The target is an acylphosphatase from Sphingomonas, possibly just one domain of the protein. The site is a patch of loops and strand edges with exposed methionines and a proline, approached by an 81-residue helical minibinder. Nobody has measured binding here; every structure and outcome comes from computational prediction.

Target sequence: MRAAHATVTGMIGRHLRITGRVQGVGYRHWFLGRAEASGLTGWVRNRADGSVEAVVQGSEETVARIVSEAGSGPPAAQVDQVETTEHVIDPMLMRFEQWPTC

Starting binder: SSRLEQYSPRLQRIIANHLQRREELQRQIREAKRNGNDKARIRELKRQIRELERETKRKLRRYFRRVARDLRNGHPGALLQ

Co-folded model of the target and the binder:
Amino acid sequence: MRAAHATVTGMIGRHLRITGRVQGVGYRHWFLGRAEASGLTGWVRNRADGSVEAVVQGSEETVARIVSEAGSGPPAAQVDQVETTEHVIDPMLMRFEQWPTC
Amino acid sequence: SSRLEQYSPRLQRIIANHLQRREELQRQIREAKRNGNDKARIRELKRQIRELERETKRKLRRYFRRVARDLRNGHPGALLQ
């Protein structure tokens, strides 16, 4: 049963590119709070092109949940798209952080 | 790799042990918040998470030093420094 093997089959890494009205609306703070509450590791940051970028690492179920929630965001956000791709797991990411804009 | 199972069994064990222990501590923090918001207990649990992070970082650094050594031994080009 794959659920019983969560530590082996459950940890994945995903990169998110989030577009829309997502900067200046509390999106990163909201995302950080959701990620911390879910036990995810990784980071979130603004990009100069107006998008929000994130890397999340955690169980398949928890990553799927935050990806789904990312499409809504906080009340002031208007999310147009959440693009996800596979991302290599970085074992040195021990917590979830907000990173500087780049 | 994007999936933990694609890493070596040793790396998988280090990461899996870390995540399991961290989730248990975070569960206890959530309980302490529900049960009267015991700030002293929450602070102690957060300290334990930081200690766990340091412990896991030491294990990871040791693991990667071993990997680097194995690459030098299996790769003649690594000796051309």

Initially, the binder's N-terminal loop lies along target M11 to G13, E86 and I89, while its first two helices cover target P91, M92 and M94. Each step mutates the best design so far, the incumbent, and is compared with it.

Step 1 pairs R3Q with E5L in the N-terminal loop, and the calculation disfavors it. Binder R3 had packed against target I12 and formed a salt bridge with E60, whereas binder E5 only grazed the target. The variant cannot be placed reliably. Losing the salt bridge is a plausible cause, but the mutations aren't separated.

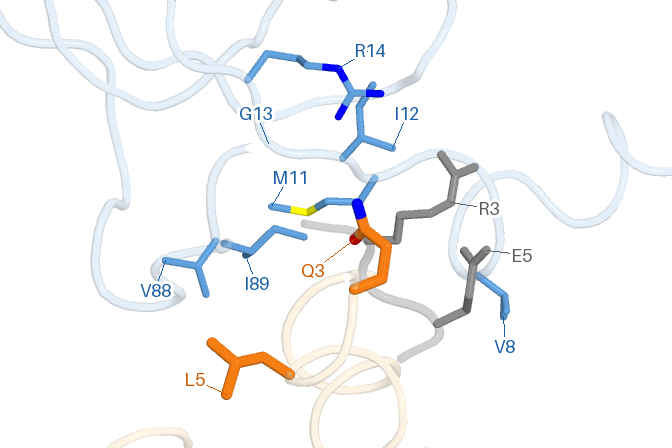
R3Q and E5L on the earlier pose near target I12, R14 and I89, with old side chains gray, new ones orange and target residues blue. Only one of the repeated predictions is pictured each time, with dashes for its possible hydrogen bonds; the discussion ignores those that don't recur across predictions.

Step 2, L11W in helix 1, scores below the incumbent. The leucine rests on target P91, and with tryptophan no dependable pose emerges. The indole may be too bulky for that spot.

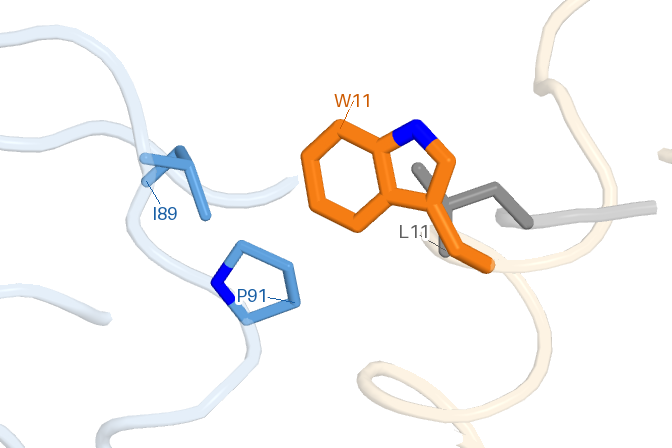
L11W beside target I89 and P91.

Step 3 combines S2E and E53W for a predicted loss. Binder S2 had hydrogen-bonded to target E86, and E53 in helix 2 had a salt bridge with target R95. The pose becomes uncertain, and either putting an acid beside E86 or removing R95's partner could be responsible.

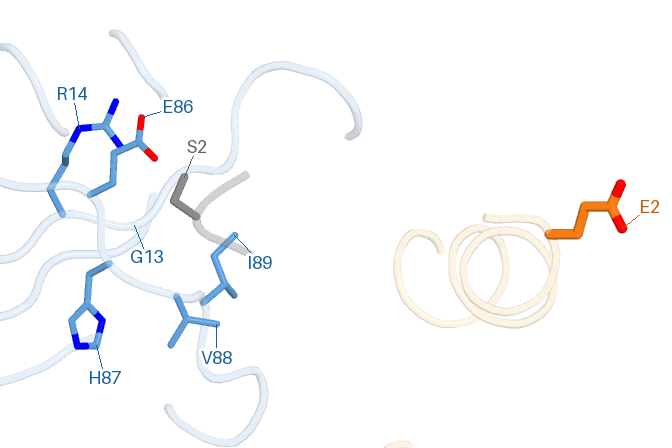
S2E on the earlier pose, near target G13, R14 and E86.

With R3E and R22K in step 4, predicted affinity falls. The first reverses the charge facing target E60, and the second shortens a helix 1 side chain that hydrogen-bonded to the backbone of target G39. No reliable pose remains to tell their effects apart.

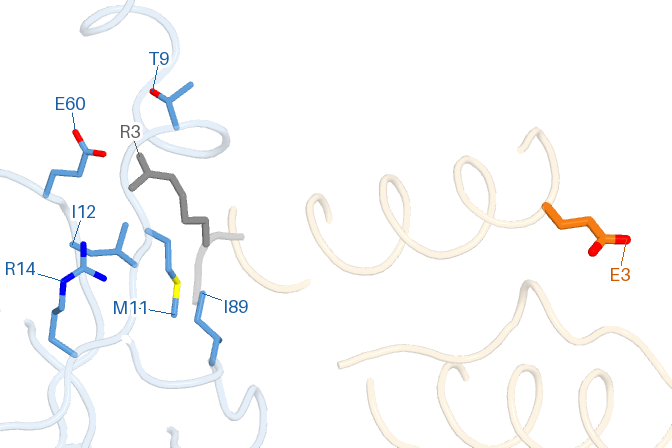
R3E on the earlier pose, near target I12, R14 and E60.

Step 5 is K57R in helix 2, which brings a large predicted gain and becomes the incumbent. The arginine keeps the lysine's contact with target M94, drops M92 and still sits near the like-charged R95, so local contacts explain little. The whole binder shifts, however. Its N-terminal loop gives up hydrogen bonds to target I89 and E86, while binder H18 gains one to the target M94 backbone, and binder L19 and Q20 settle on target T41 and M11. I would infer that this closer engagement of helix 1 is the benefit.

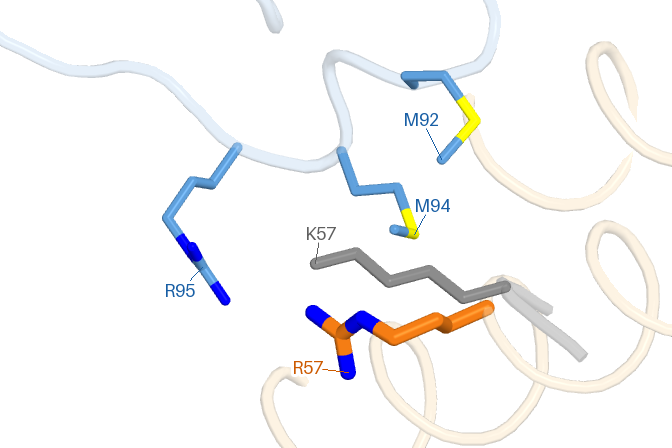
K57R with target M92, M94 and R95.

Step 6 adds I15V and A16G in helix 1, scores above the incumbent and replaces it. Valine keeps the isoleucine's contact with target P91. The alanine had packed against target V8, whereas glycine only brushes V8 and M11. Smaller residues may let the helix sit more comfortably, though the contacts show no clear gain and neither mutation is tested alone.

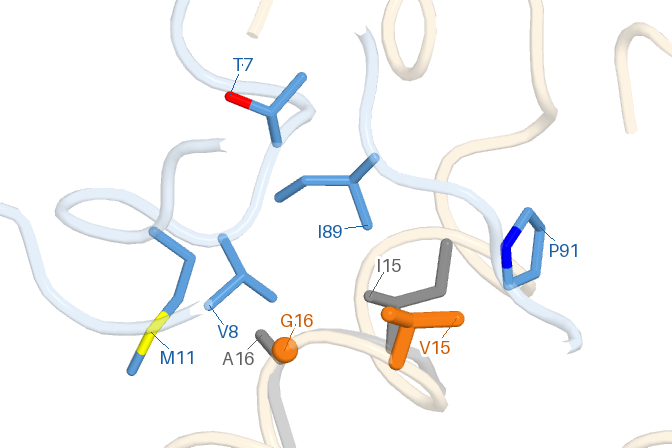
I15V and A16G near target V8, M11 and P91.

Step 7, V15A with E23M, is expected to reduce affinity sharply. Alanine still reaches target P91. Binder E23, in helix 1, had hydrogen-bonded to the backbone and side chain of target S59 and to T62. Methionine packs in the same area but cannot replace those bonds, which is a likely cost, although the smaller residue at 15 may contribute.

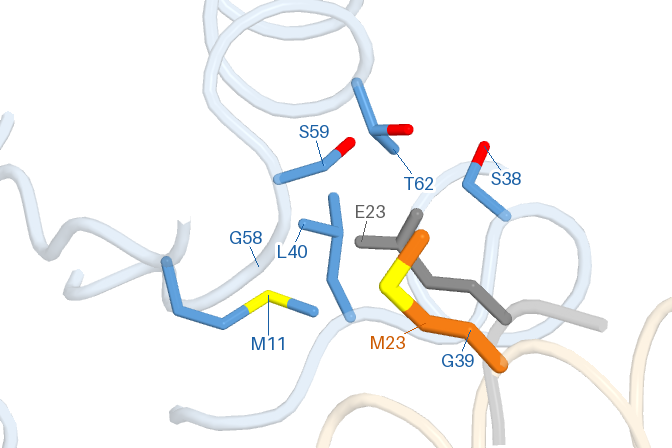
E23M among target G39, S59 and T62.

R22Q alone, in step 8, produces a large predicted loss. In the incumbent, the arginine lies against target G39 and R95 and hydrogen-bonds to the M94 backbone. With glutamine the complex has no trustworthy pose, perhaps because the side chain is too small to span those two loops.

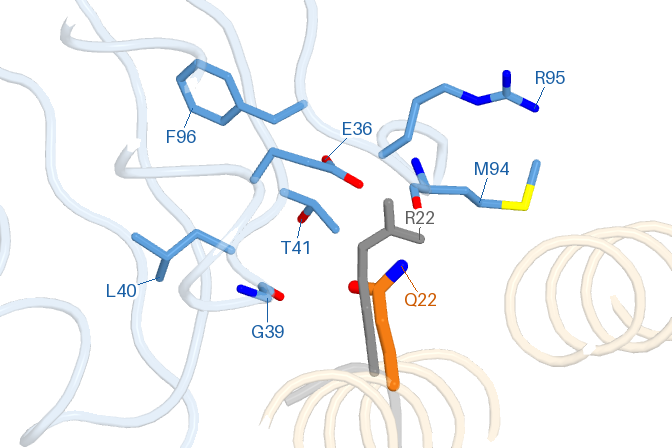
R22Q on the earlier pose, near target G39, M94 and R95.

In step 9, E23S and Q26R score far below the incumbent. Serine makes no lasting contact where glutamate had engaged target S59 and T62. Arginine, a turn further along helix 1, keeps the glutamine's hydrogen bond to the target E36 backbone but loses its packing on A37 and G39. The binder moves and recovers its original N-terminal hydrogen bonds, which apparently do not make up for the weaker hold of helix 1.

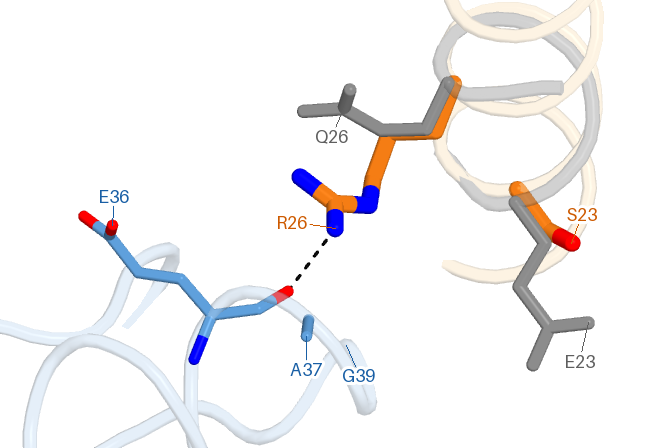
E23S and Q26R near target E36, A37 and G39, with the old binder laid onto the new pose.

Step 10, L11Y, is strongly disfavored by the calculation. Like tryptophan, tyrosine replaces the leucine on target P91 and leaves the pose unresolved. Together they suggest that this position has little room for a large aromatic ring.

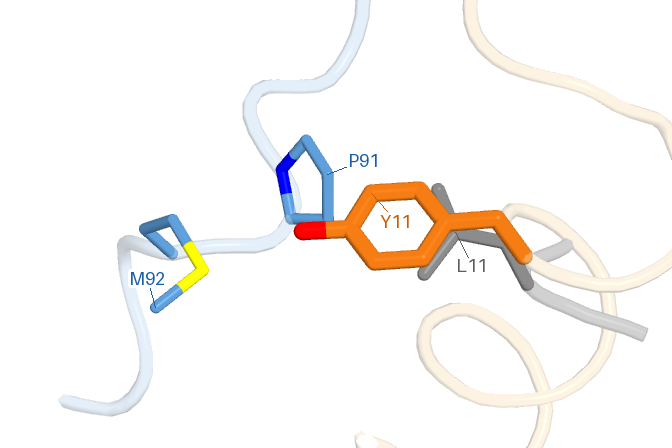
L11Y beside target P91 and M92.

Predicted affinity falls steeply with Q26L in step 11. Leucine loses the hydrogen bond to the target E36 backbone and hardly reaches E36 or G39. The pose shifts much as in step 9, with binder L19 and Q20 leaving target T41 and M11. This exposed backbone seems to need a polar partner that also fits against it.

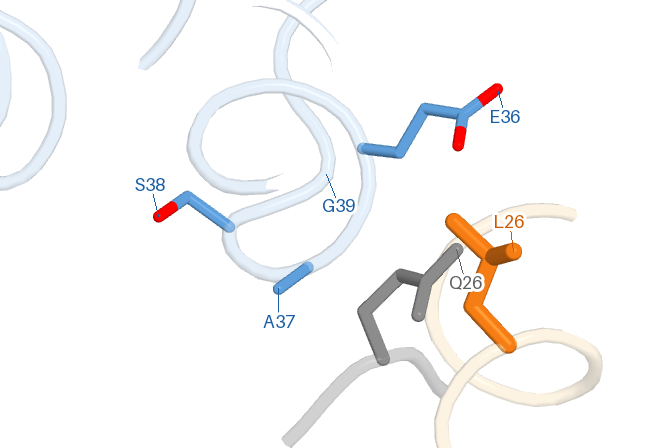
Q26L near target E36 to G39.

Step 12, L60F in helix 2, gives a large predicted loss. Phenylalanine keeps the contact with target P91 and adds M94, but binder R3 comes off target V88 and binder Q20 off M11. The ring may disturb how the binder sits, so extra local contact is no guarantee of improvement.

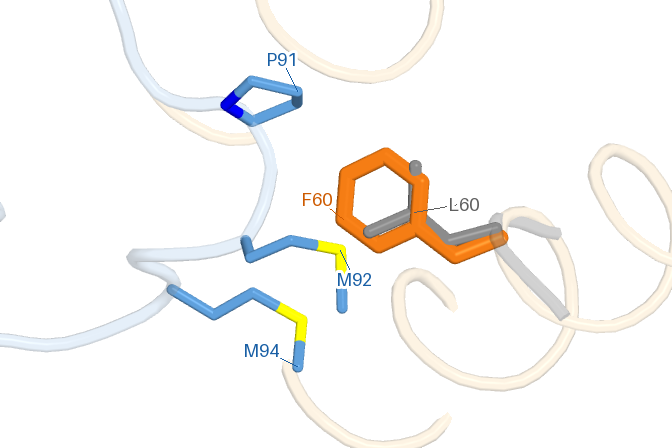
L60F with target P91, M92 and M94.

Step 13 joins R3K to R22Q and scores far below the incumbent. Binder R3 had packed on target V88 and R22 on target G39 and R95, but the variant has no convincing pose. R22Q did that by itself, so we learn little about the lysine.

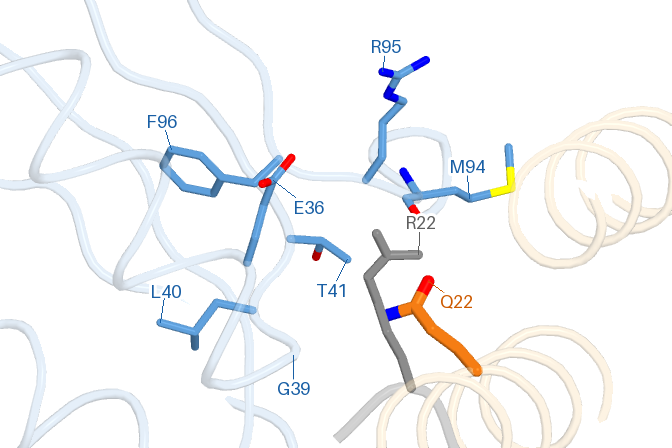
R22Q near target G39, M94 and R95.

Step 14, Q26H with L80N, is expected to enhance affinity, and both mutations are carried forward. Histidine preserves the hydrogen bond to the target E36 backbone and packs against E36 and G39, giving up A37. Elsewhere, binder Y7 gains contact with target V88 and a hydrogen bond to the I89 backbone. Position 80, in the C-terminal loop, has no stable target contact before or after. That makes histidine the likelier contributor, though it isn't isolated.

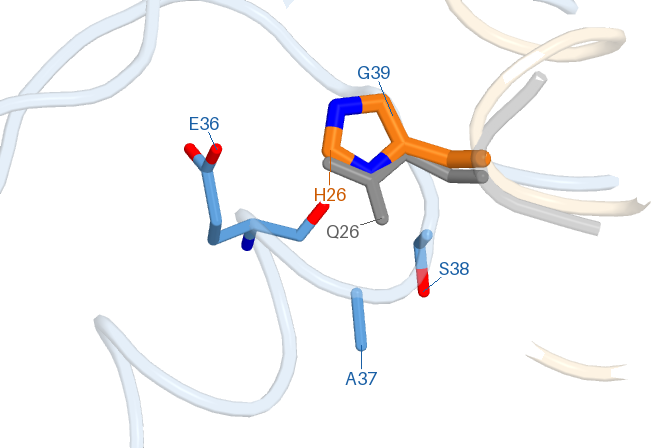
Q26H against target E36 to G39.

Q20F and R22Y, in step 15, leave predicted affinity about unchanged, so the incumbent stays. Phenylalanine packs on target T7 and M11, where glutamine only skimmed M11. Tyrosine gives up the arginine's hydrogen bond to target M94 and the salt bridge it now makes with E36, but covers G39, T41 and R95. Added packing may offset those losses and the reduced contact of binder L11 and E23.

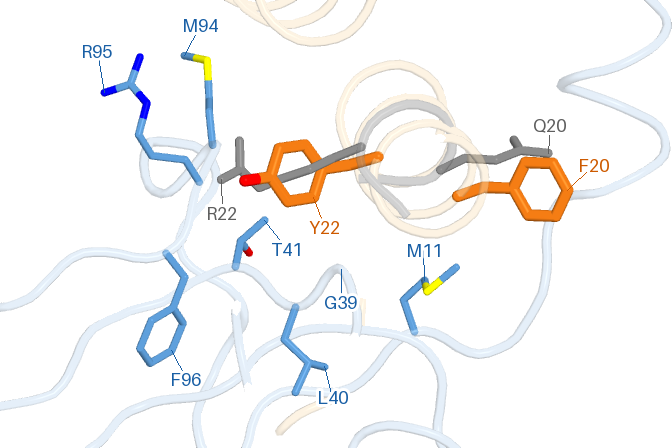
R22Y and Q20F near target M11, G39, T41 and R95.

Step 16 pairs R22Y with R57K and scores level with the incumbent, so it is not kept. Tyrosine again covers target G39, T41 and R95, and lysine still touches M94. Position 22 therefore seems to need size more than charge. Undoing K57R has no net cost in this combination, so the arginine's earlier advantage may depend on the surrounding sequence.

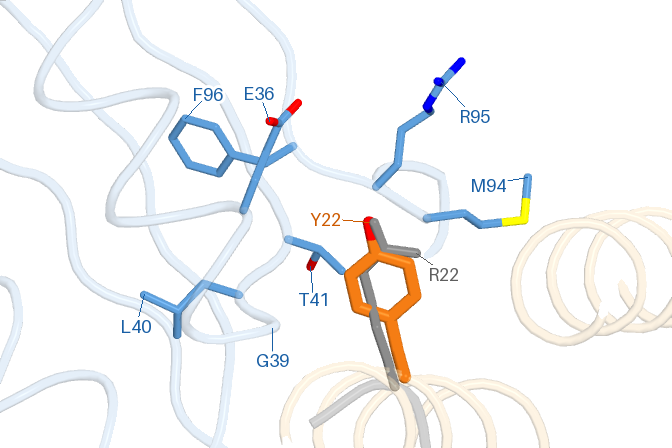
R22Y among target G39, T41 and R95.

Step 17, E5D, makes no appreciable difference to the prediction and is not adopted. Aspartate touches target V88, where glutamate had no persistent contact. The pose shifts, with binder L19 and Q20 gaining target I89 and M11 while binder L4 leaves I89, apparently an even trade.

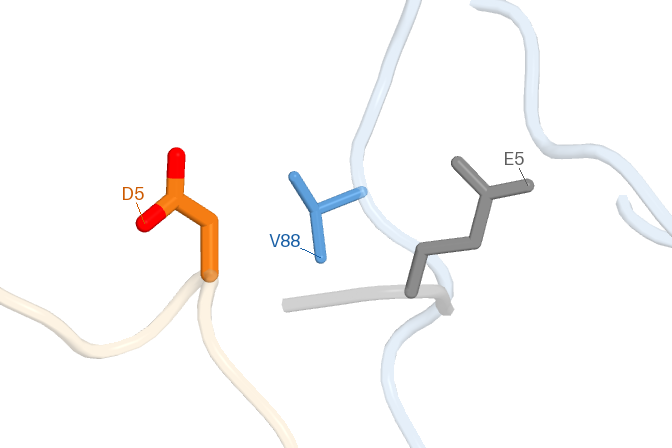
E5D near target V88, with the old binder laid onto the new pose.

The best design overall is the one from step 14, carrying I15V, A16G, Q26H, K57R and L80N. It scores far above the start, and its predicted interface is confident.

Final binder: SSRLEQYSPRLQRIVGNHLQRREELHRQIREAKRNGNDKARIRELKRQIRELERETRRKLRRYFRRVARDLRNGHPGALNQ

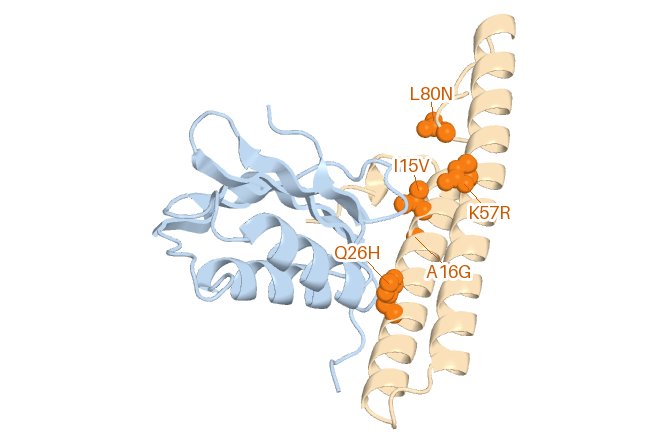
The final complex, with the target pale blue, the binder pale orange and side chains that differ from the start as orange spheres.

For this target, the predictions favor modest aliphatic side chains around its P91: binder L11, V15 and L60. Aromatic replacements at 11 and 60 are disfavored. Target M94 is covered by binder H18, T56 and R57, with binder E53 balancing target R95. Binder L19 rests on target M11 and T41, and the N-terminal loop lies over target V88 and I89.

Further along helix 1, the predictions favor polar groups that fit closely: glutamate at 23 for target S59 and T62, and histidine, or else glutamine, at 26 for the target E36 backbone. Position 22 suits a large side chain reaching target G39 and R95, either arginine or, in the combinations tried, tyrosine. Avoid glutamine at 22 and purely hydrophobic residues at 23 or 26, and be wary of mutations that restore the original N-terminal hydrogen bonds at the expense of helix 1.